# A nanobody against a Mycobacteriales DUF2750 domain-containing protein

The nanobody covered a largely hydrophobic, helical surface of this DUF2750 domain-containing protein: alanines, aliphatic side chains and tryptophans, bordered by acidic residues. All structures and binding effects described here were computed, and however plausible, none was measured.

Target sequence: MDETSAGAAAAAILDELVGPFYDADGVTGYLGLDGDDLARMVAAEQVIWVPLAGGTPVFPAWQFPDGRWVDERLLTVWQALRRAAEPWTAACWMCAPSADLDDQTAITYLTRGPRDPRRLDTVLARASEDGARWLQ

Starting nanobody: QVQLQESGGGLVQAGGSLRLSCVASGRTSSIIANVWFRQAPGKERKFVAAIIFGITFYAESVKGRFTISRDNAKNTVHLQMNSLKPEDTAVYYCHSIDGYNLDDYWGKGTQVTVSS

Computed backbone of the complex, before any changes:
């Protein structure tokens, strides 16, 4: 039986693909920041975020591996995508598996294996190519 | 800002096939997800299938019979419906979600009627 109603199904799919999320209080508590610091980081694309309906930002948990601040490789990819795309588009891109990345997401490809700068170059090249297509 | 238009509905006998299309126009570059819903008379709209960046999702009742696909060049989403049953009779709605403002967009619907 399908458990999702029409209004809930889209949110559930996005949550399954990109989530789970911290809200701002979760991130500030987790990282010892105040809310003004977090707001500046959102504005400067120094953290990965997506807006809920109404604009309130939430923060995908996968960016905070091992209790540390955002993985800089993921942030570099995020910033590249954000030049061409809205936050949800960029986040979904990072969470979608690709044959070009050995059927892994950009996240898994970069963070589950040796720290090899060629992997980041590969993801960034793909992001640039897709970004160029979005700007058409 | 986005307009959706469905086509391809109609009357078909059980066991037959139909292919629905949904064409998006307007500011379509902001669409992140495409979803099909259906509504039988007197019932709630129910999820049928979704596609996000090539990742597909299906309601259990349609798995193996329906296939969702997207043609990015034409801003068109398709729902191929095979092995149709009378229980599939409904108005089918195209739905999209915008990554810009999280507004959702709905088509007007297309009737699918499957006769015994």
């Amino acid at each position: 039986m399908d458990e999702t109603s029409a209004g809930a199904a889209a949110a559930a799919i996005l949550d399954e693909l990109v989530g789970p999320f911290y809200d701002a209080d979760g991130v500030t508590g987790y990282l010892g920041l105040d809310g003004d610091d977090l707001a500046r980081m959102v504005a400067a694309e120094q953290v990965i975020w997506v807006p809920l309906a109404g604009g309130t930002p939430v923060f995908p948990a996968w960016q905070f591996p091992d209790g540390r601040w955002v993985d800089e490789r993921l942030l570099t990819v995020w910033q590249a995508l954000r030049r061409a795309a809205e936050p949800w588009t960029a986040a979904c891109w990072m969470c979608a598996p690709s044959a070009d990345l050995d059927d892994q997401t950009a996240i898994t490809y970069l963070t589950r294996g040796p720290r090899d700068p060629r992997r980041l170059d590969t993801v960034l090249a793909r992001a640039s190519e897709d970004g160029a297509r979005w700007l058409q | 800002q986005v307009q959706l238009q469905e086509s391809g509905g109609g009357l078909v006998q059980a066991g037959g096939s139909l292919r629905l299309s949904c064409v998006a126009s307007g500011r379509t570059s902001s669409i992140i997800a495409n979803v099909w819903f259906r509504q039988a008379p007197g019932k709630e709209r129910k999820f049928v299938a979704a596609i996000i960046f090539g990742i597909t999702f299906y309601a259990e009742s349609v798995k193996g019979r329906f296939t969702i696909s997207r043609d990015n060049a034409k801003n068109t989403v398709h729902l191929q419906m095979n092995s149709l049953k009378p229980e599939d009779t409904a108005v089918y709605y195209c739905h999209s979600i915008d990554g810009y403002n999280l507004d959702d967009y709905w088509g007007k619907g297309t009737q699918v009627t499957v006769s015994s």

Each candidate was built on, and compared with, the template, meaning the best design so far. Mutations were always in the nanobody, which is numbered sequentially rather than by an antibody scheme.

## Glycine 54 to asparagine

Gly54 in CDR2 had no stable target contact. With asparagine there, predicted affinity was essentially unchanged. Asn54 hydrogen-bonded to the backbone of target Pro97, and new bonds formed to target Met1 and Glu3, but these did not displace the template.

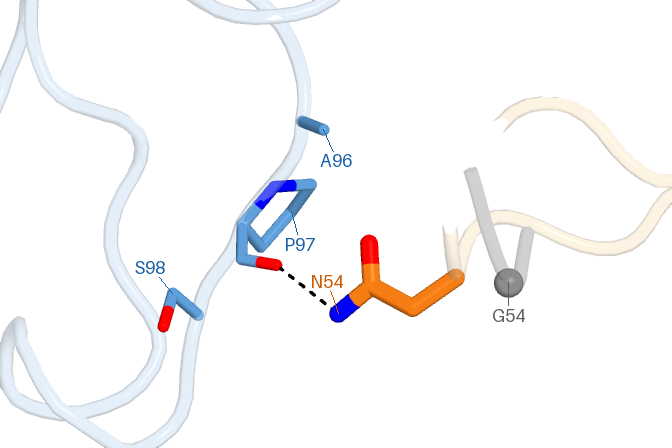
Glycine 54 to asparagine near target Ala96, Pro97 and Ser98, with the old side chain gray, the new one orange and target residues blue. The close-ups each come from a single predicted structure, whose polar contacts are dashed; some don't hold up in repeat predictions, and the text doesn't count them.

## Isoleucine 52 to tyrosine, phenylalanine 53 to proline

In CDR2, Ile52 rested on target Ile13, Leu17 and Cys92, and Phe53 on target Cys92, Trp93 and Trp134. The candidate underperformed in silico and had no reliable pose. Tyrosine may have crowded the interface, or proline may have sacrificed aromatic packing.

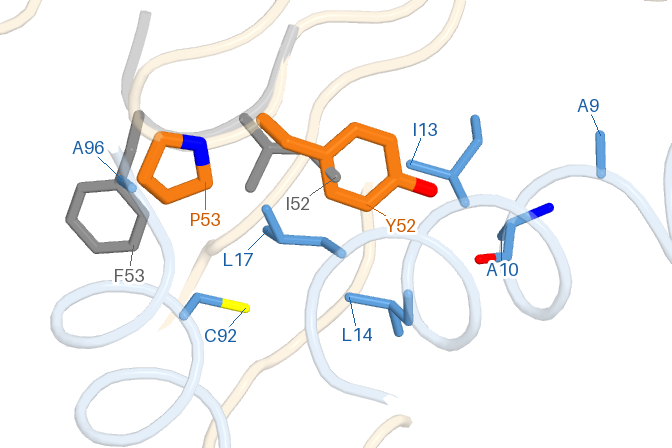
Both mutations, overlaid on the earlier design's pose, near target Ile13, Leu17 and Cys92.

## Isoleucine 32 to leucine, tyrosine 100 to glutamate

Ile32 in CDR1 touched target Trp88 and Thr89, while Tyr100 in CDR3 touched target Glu86. The pair was expected to enhance affinity and became the template. Leu32 met target Thr89 and Cys92, and Glu100 stayed beside Glu86 despite their like charges. Leucine may have fitted better, but neither mutation was tested alone.

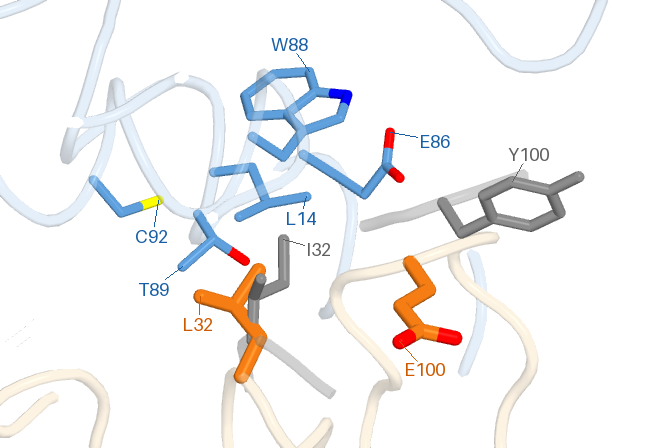
The mutations at 32 and 100 beside target Glu86, Trp88, Thr89 and Cys92.

## Isoleucine 52 to valine

Ile52 now contacted target Leu17 and Cys92. Valine performed about equally in silico and was not adopted. It kept both partners, suggesting that isoleucine's extra carbon was dispensable.

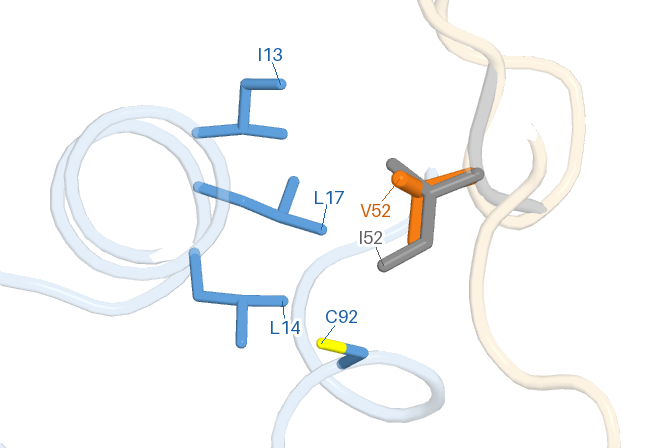
Isoleucine 52 to valine near target Leu17 and Cys92.

## Leucine 32 to tyrosine, tyrosine 58 to phenylalanine

Leu32 lay against target Thr89 and Cys92; Tyr58 in CDR2 had no lasting contact. Predicted affinity barely moved, so the template stayed. The pose shifted, with Tyr32 packing against and hydrogen-bonding to target Trp134 while Phe58 remained unengaged. Lost contacts with target Ala9, Glu86 and Trp88 may have offset the gains.

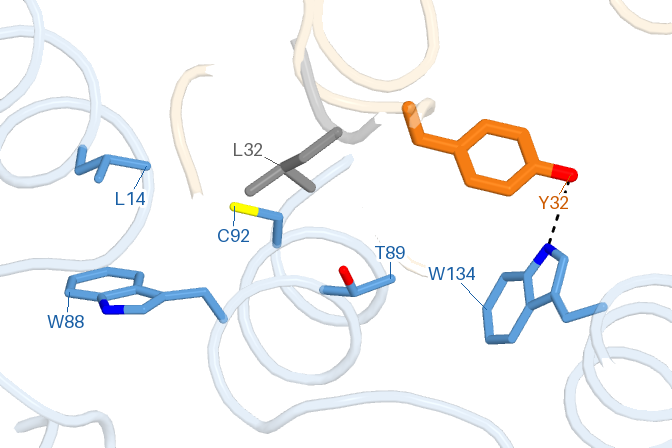
Leucine 32 to tyrosine near target Thr89, Cys92 and Trp134.

## Phenylalanine 57 to glycine, alanine 59 to arginine

In CDR2, Phe57 covered target Ile13 and Glu16, while Ala59 lacked a consistent partner. These mutations were expected to reduce affinity sharply, and no dependable pose emerged. Losing the ring probably uncovered hydrophobic surface, though arginine's bulk could also have interfered.

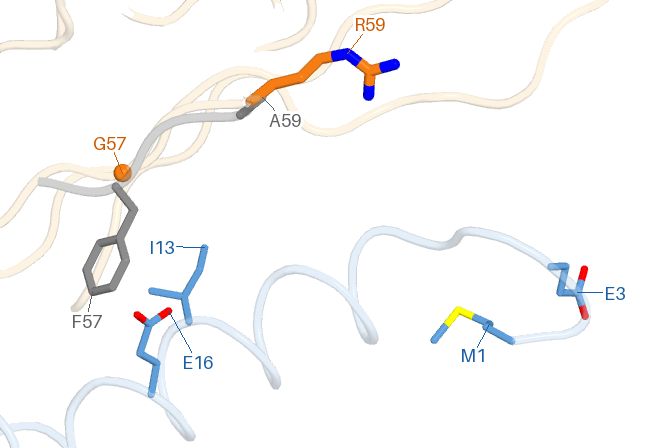
The mutations at 57 and 59 near target Met1, Glu3, Ile13 and Glu16.

## Phenylalanine 53 to tryptophan

Phe53 nestled among target Cys92, Trp93, Ala96 and Trp134. Tryptophan underperformed in silico. The complex could not be modelled confidently, perhaps because the larger ring did not fit.

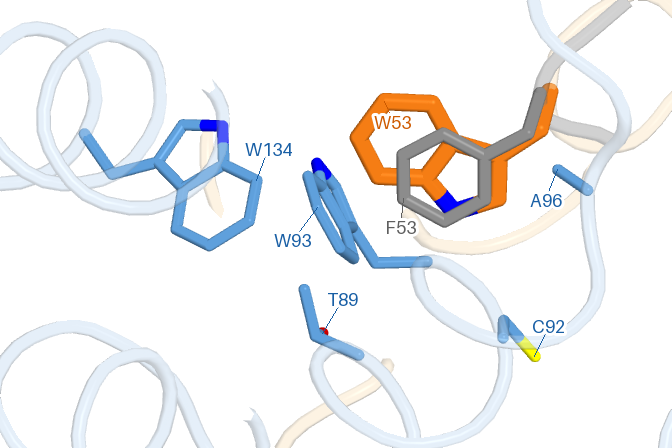
Phenylalanine 53 to tryptophan among target Cys92, Trp93, Ala96 and Trp134.

## Aspartate 98 to threonine

Asp98 in CDR3 made no persistent target contact. Threonine outperformed it in silico and was carried forward. Thr98 made none either, so contacts did not explain the gain; removing negative charge may have helped against this acidic target.

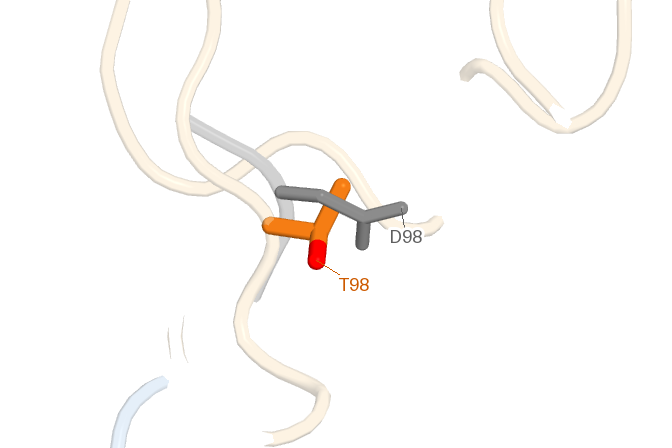
Aspartate 98 to threonine, with no target residue close enough to draw.

## Phenylalanine 53 to serine

Phe53 still touched target Cys92, Trp93, Ala96 and Trp134. Serine was expected to reduce affinity. It retained only Cys92, presumably being too small and polar to replace the ring's packing.

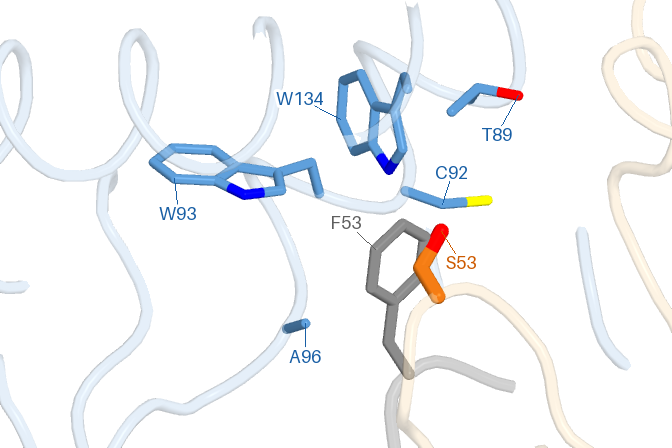
Phenylalanine 53 to serine near target Cys92, Trp93 and Trp134.

## Isoleucine 55 to valine, glycine 99 to serine

Ile55 in CDR2 sat on target Ala96 and Pro97, and Gly99 in CDR3 grazed target Glu86, Trp88 and Thr89. Outperforming the template in silico, this candidate replaced it. Val55 contacted target Leu17 and Ala96, Ser99 leaned on Glu86, and nanobody Ala50 reached target Ile13. Either mutation could have improved the fit.

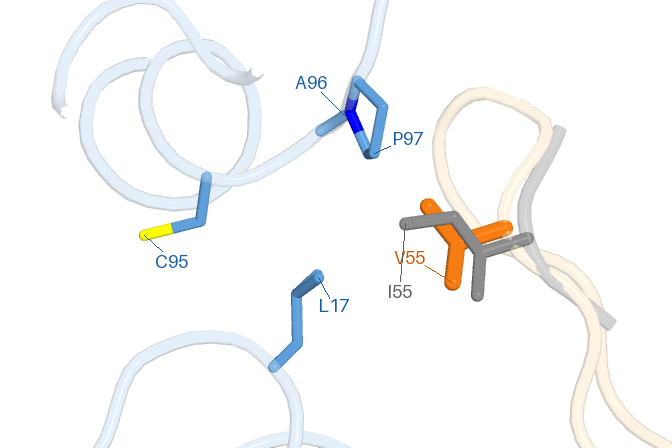
Isoleucine 55 to valine near target Leu17, Ala96 and Pro97.

## Leucine 32 to arginine

Leu32 now rested against target Trp88 and Cys92. Arginine underperformed severely in silico, leaving no credible pose. A charged group was probably costly to bury on this nonpolar patch.

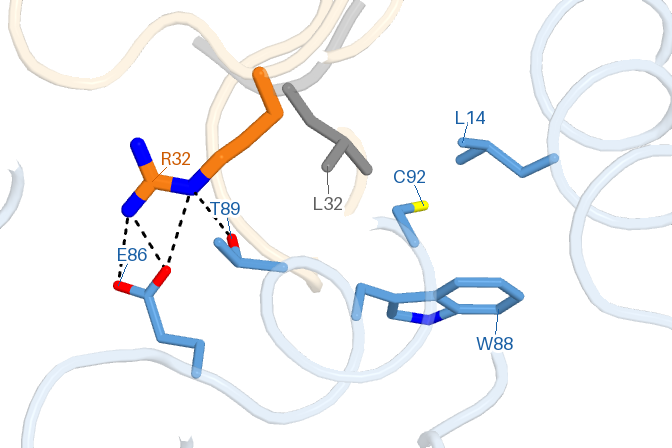
Leucine 32 to arginine near target Trp88 and Cys92.

## Phenylalanine 53 to tyrosine, leucine 102 to methionine

Phe53 contacted target Thr89, Cys92, Trp93 and Trp134, while Leu102 in CDR3 bridged target Leu14 and Trp88. A large reduction in affinity was expected. Tyr53 kept only the tryptophans and Met102 only Trp88, so poorer packing at either site could have been responsible.

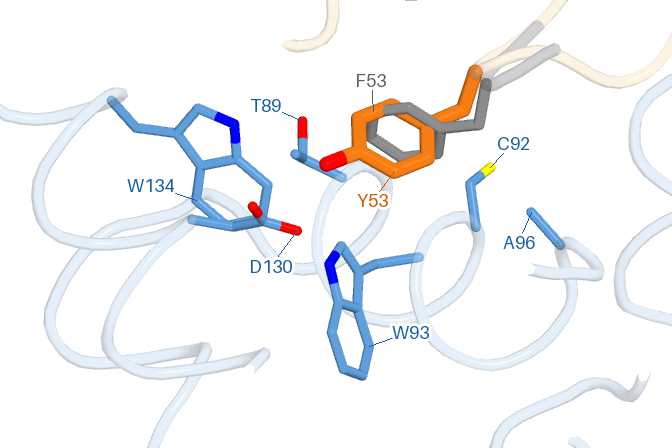
Phenylalanine 53 to tyrosine near target Thr89, Cys92, Trp93 and Trp134.

## Phenylalanine 53 to tyrosine, valine 55 to methionine

Phe53 had those same partners, and Val55 touched target Leu17 and Ala96. In silico, the candidate underperformed by a wide margin. Yet Tyr53 kept its contacts and Met55 added target Pro97. A buried hydroxyl or an oversized methionine might have carried a cost that the contacts did not reveal.

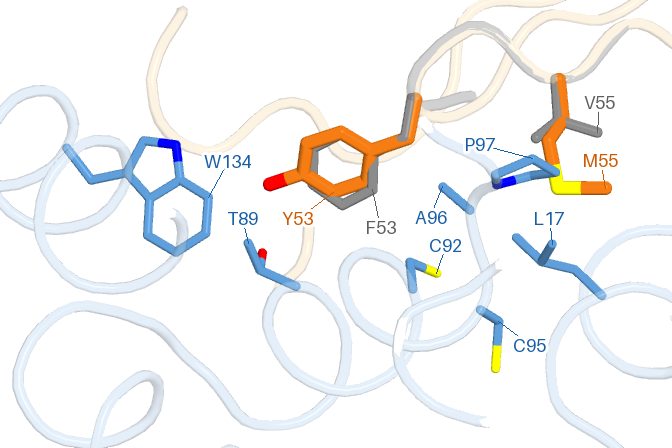
The mutations at 53 and 55 near target Leu17, Cys92, Ala96, Pro97 and Trp134.

## Alanine 33 to leucine

Ala33 in CDR1 had no steady partner on the target. Leucine was expected to enhance affinity and entered the template. It reached target Ala10 and Ile13, apparently filling a hydrophobic gap that alanine was too short to span.

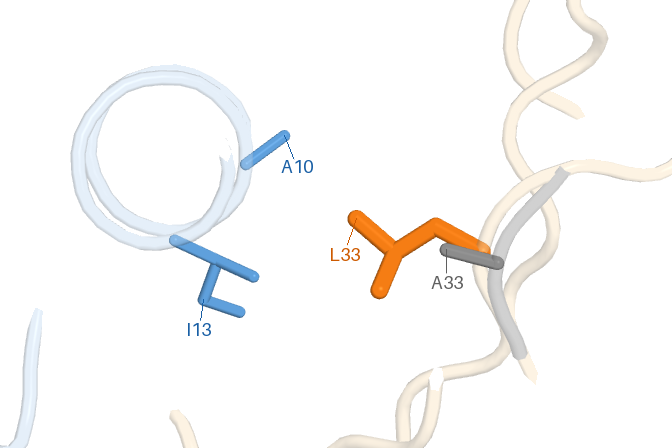
Alanine 33 to leucine beside target Ala10 and Ile13.

## Asparagine 34 to threonine, aspartate 104 to glutamate

Neither Asn34 in CDR1 nor Asp104 in CDR3 engaged the target consistently. The candidate roughly matched the template in silico and was set aside. The replacements were equally unengaged, which probably explained the tolerance.

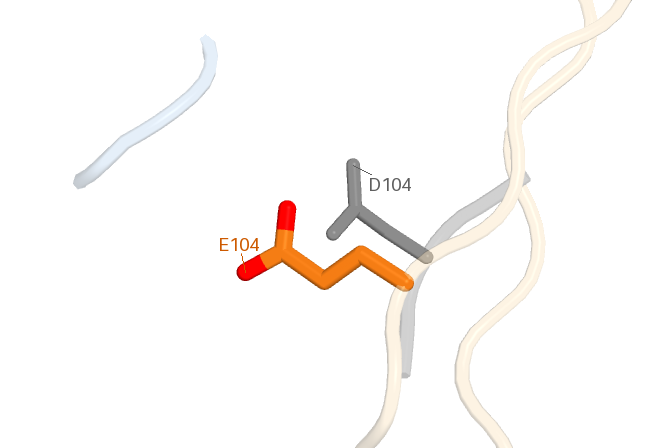
Aspartate 104 to glutamate, with no target residue close enough to draw.

## Asparagine 101 to glycine

Asn101 in CDR3 held no stable target contact. Glycine was expected to leave affinity much the same and was not kept. It merely brushed target Ala53, suggesting a peripheral position.

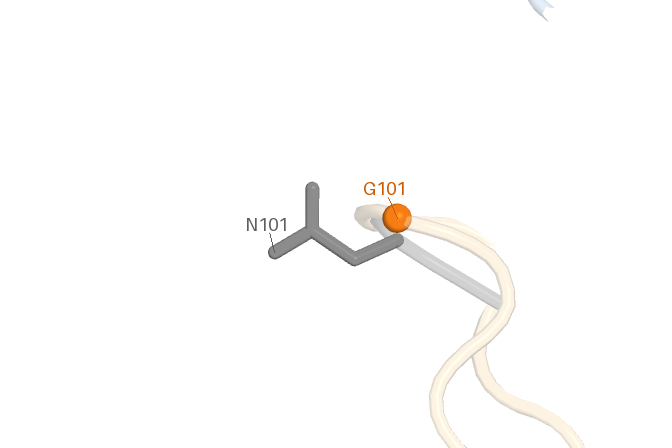
Asparagine 101 to glycine, with no target residue close enough to draw.

## Valine 55 to leucine, alanine 59 to tryptophan

Val55 lay on target Leu17 and Ala96, and Ala59 now touched target Glu3. This pair was expected to reduce affinity greatly. Leu55 exchanged Ala96 for Pro97, Trp59 stayed against Glu3, and nanobody Ala50 lost target Ile13. Added bulk at either position may have unsettled CDR2.

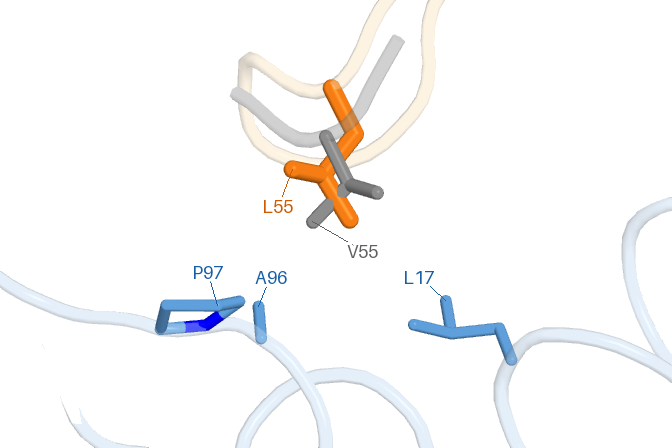
Valine 55 to leucine near target Leu17, Ala96 and Pro97.

## Serine 99 to asparagine, glutamate 100 to isoleucine

Ser99 and Glu100 both touched target Glu86, the latter bringing like charges together. No clear change in affinity was predicted, and the template stood. Both replacements kept that contact, and Asn99 hydrogen-bonded to target Thr89. This edge of the interface seemed to accept varied chemistry.

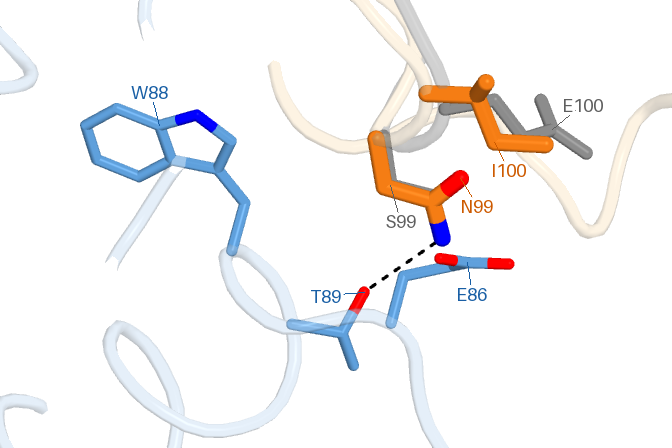
The mutations at 99 and 100 near target Glu86, Trp88 and Thr89.

## The resulting design

The best design was the template that gained Leu33, and it also carried Leu32, Val55, Thr98, Ser99 and Glu100. It far outperformed the starting nanobody in silico, with a confidently modelled interface.

Final nanobody: QVQLQESGGGLVQAGGSLRLSCVASGRTSSILLNVWFRQAPGKERKFVAAIIFGVTFYAESVKGRFTISRDNAKNTVHLQMNSLKPEDTAVYYCHSITSENLDDYWGKGTQVTVSS

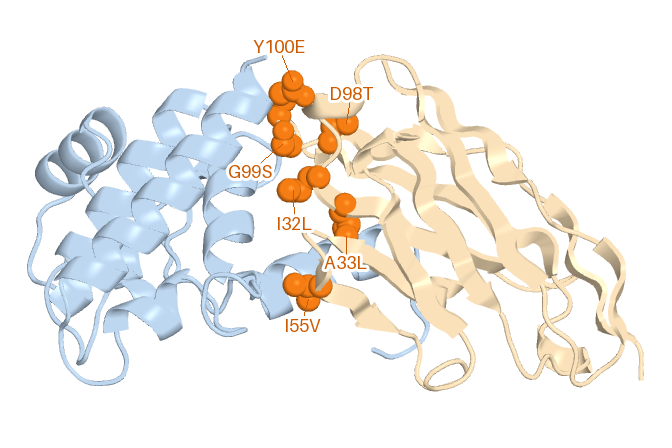
The whole final complex, with the target pale blue, the nanobody pale orange and side chains that differ from the start as orange spheres.

## What the target wants from a binder

The predictions favored close hydrophobic packing. Nanobody Phe53, against target Cys92, Trp93 and Trp134, looked especially demanding: smaller and larger replacements underperformed, as did both candidates with tyrosine there. Leu33 on target Ala10 and Ile13 gave the clearest packing gain. Leucine suited position 32, and isoleucine or valine suited 52.

Nanobody Val55, Phe57 and Leu102 extended this packing, though mutations there were only tested in pairs. Framework Phe37, Phe47 and Trp106 covered the target's first helix, and Arg38 formed a salt bridge with target Glu3; these were never varied.

The predictions argued against arginine at nanobody position 32 and aspartate at 98, and less certainly against extra bulk at 55 or 59. Positions 99 to 101 were permissive, and candidates that added hydrogen bonds brought no clear predicted benefit.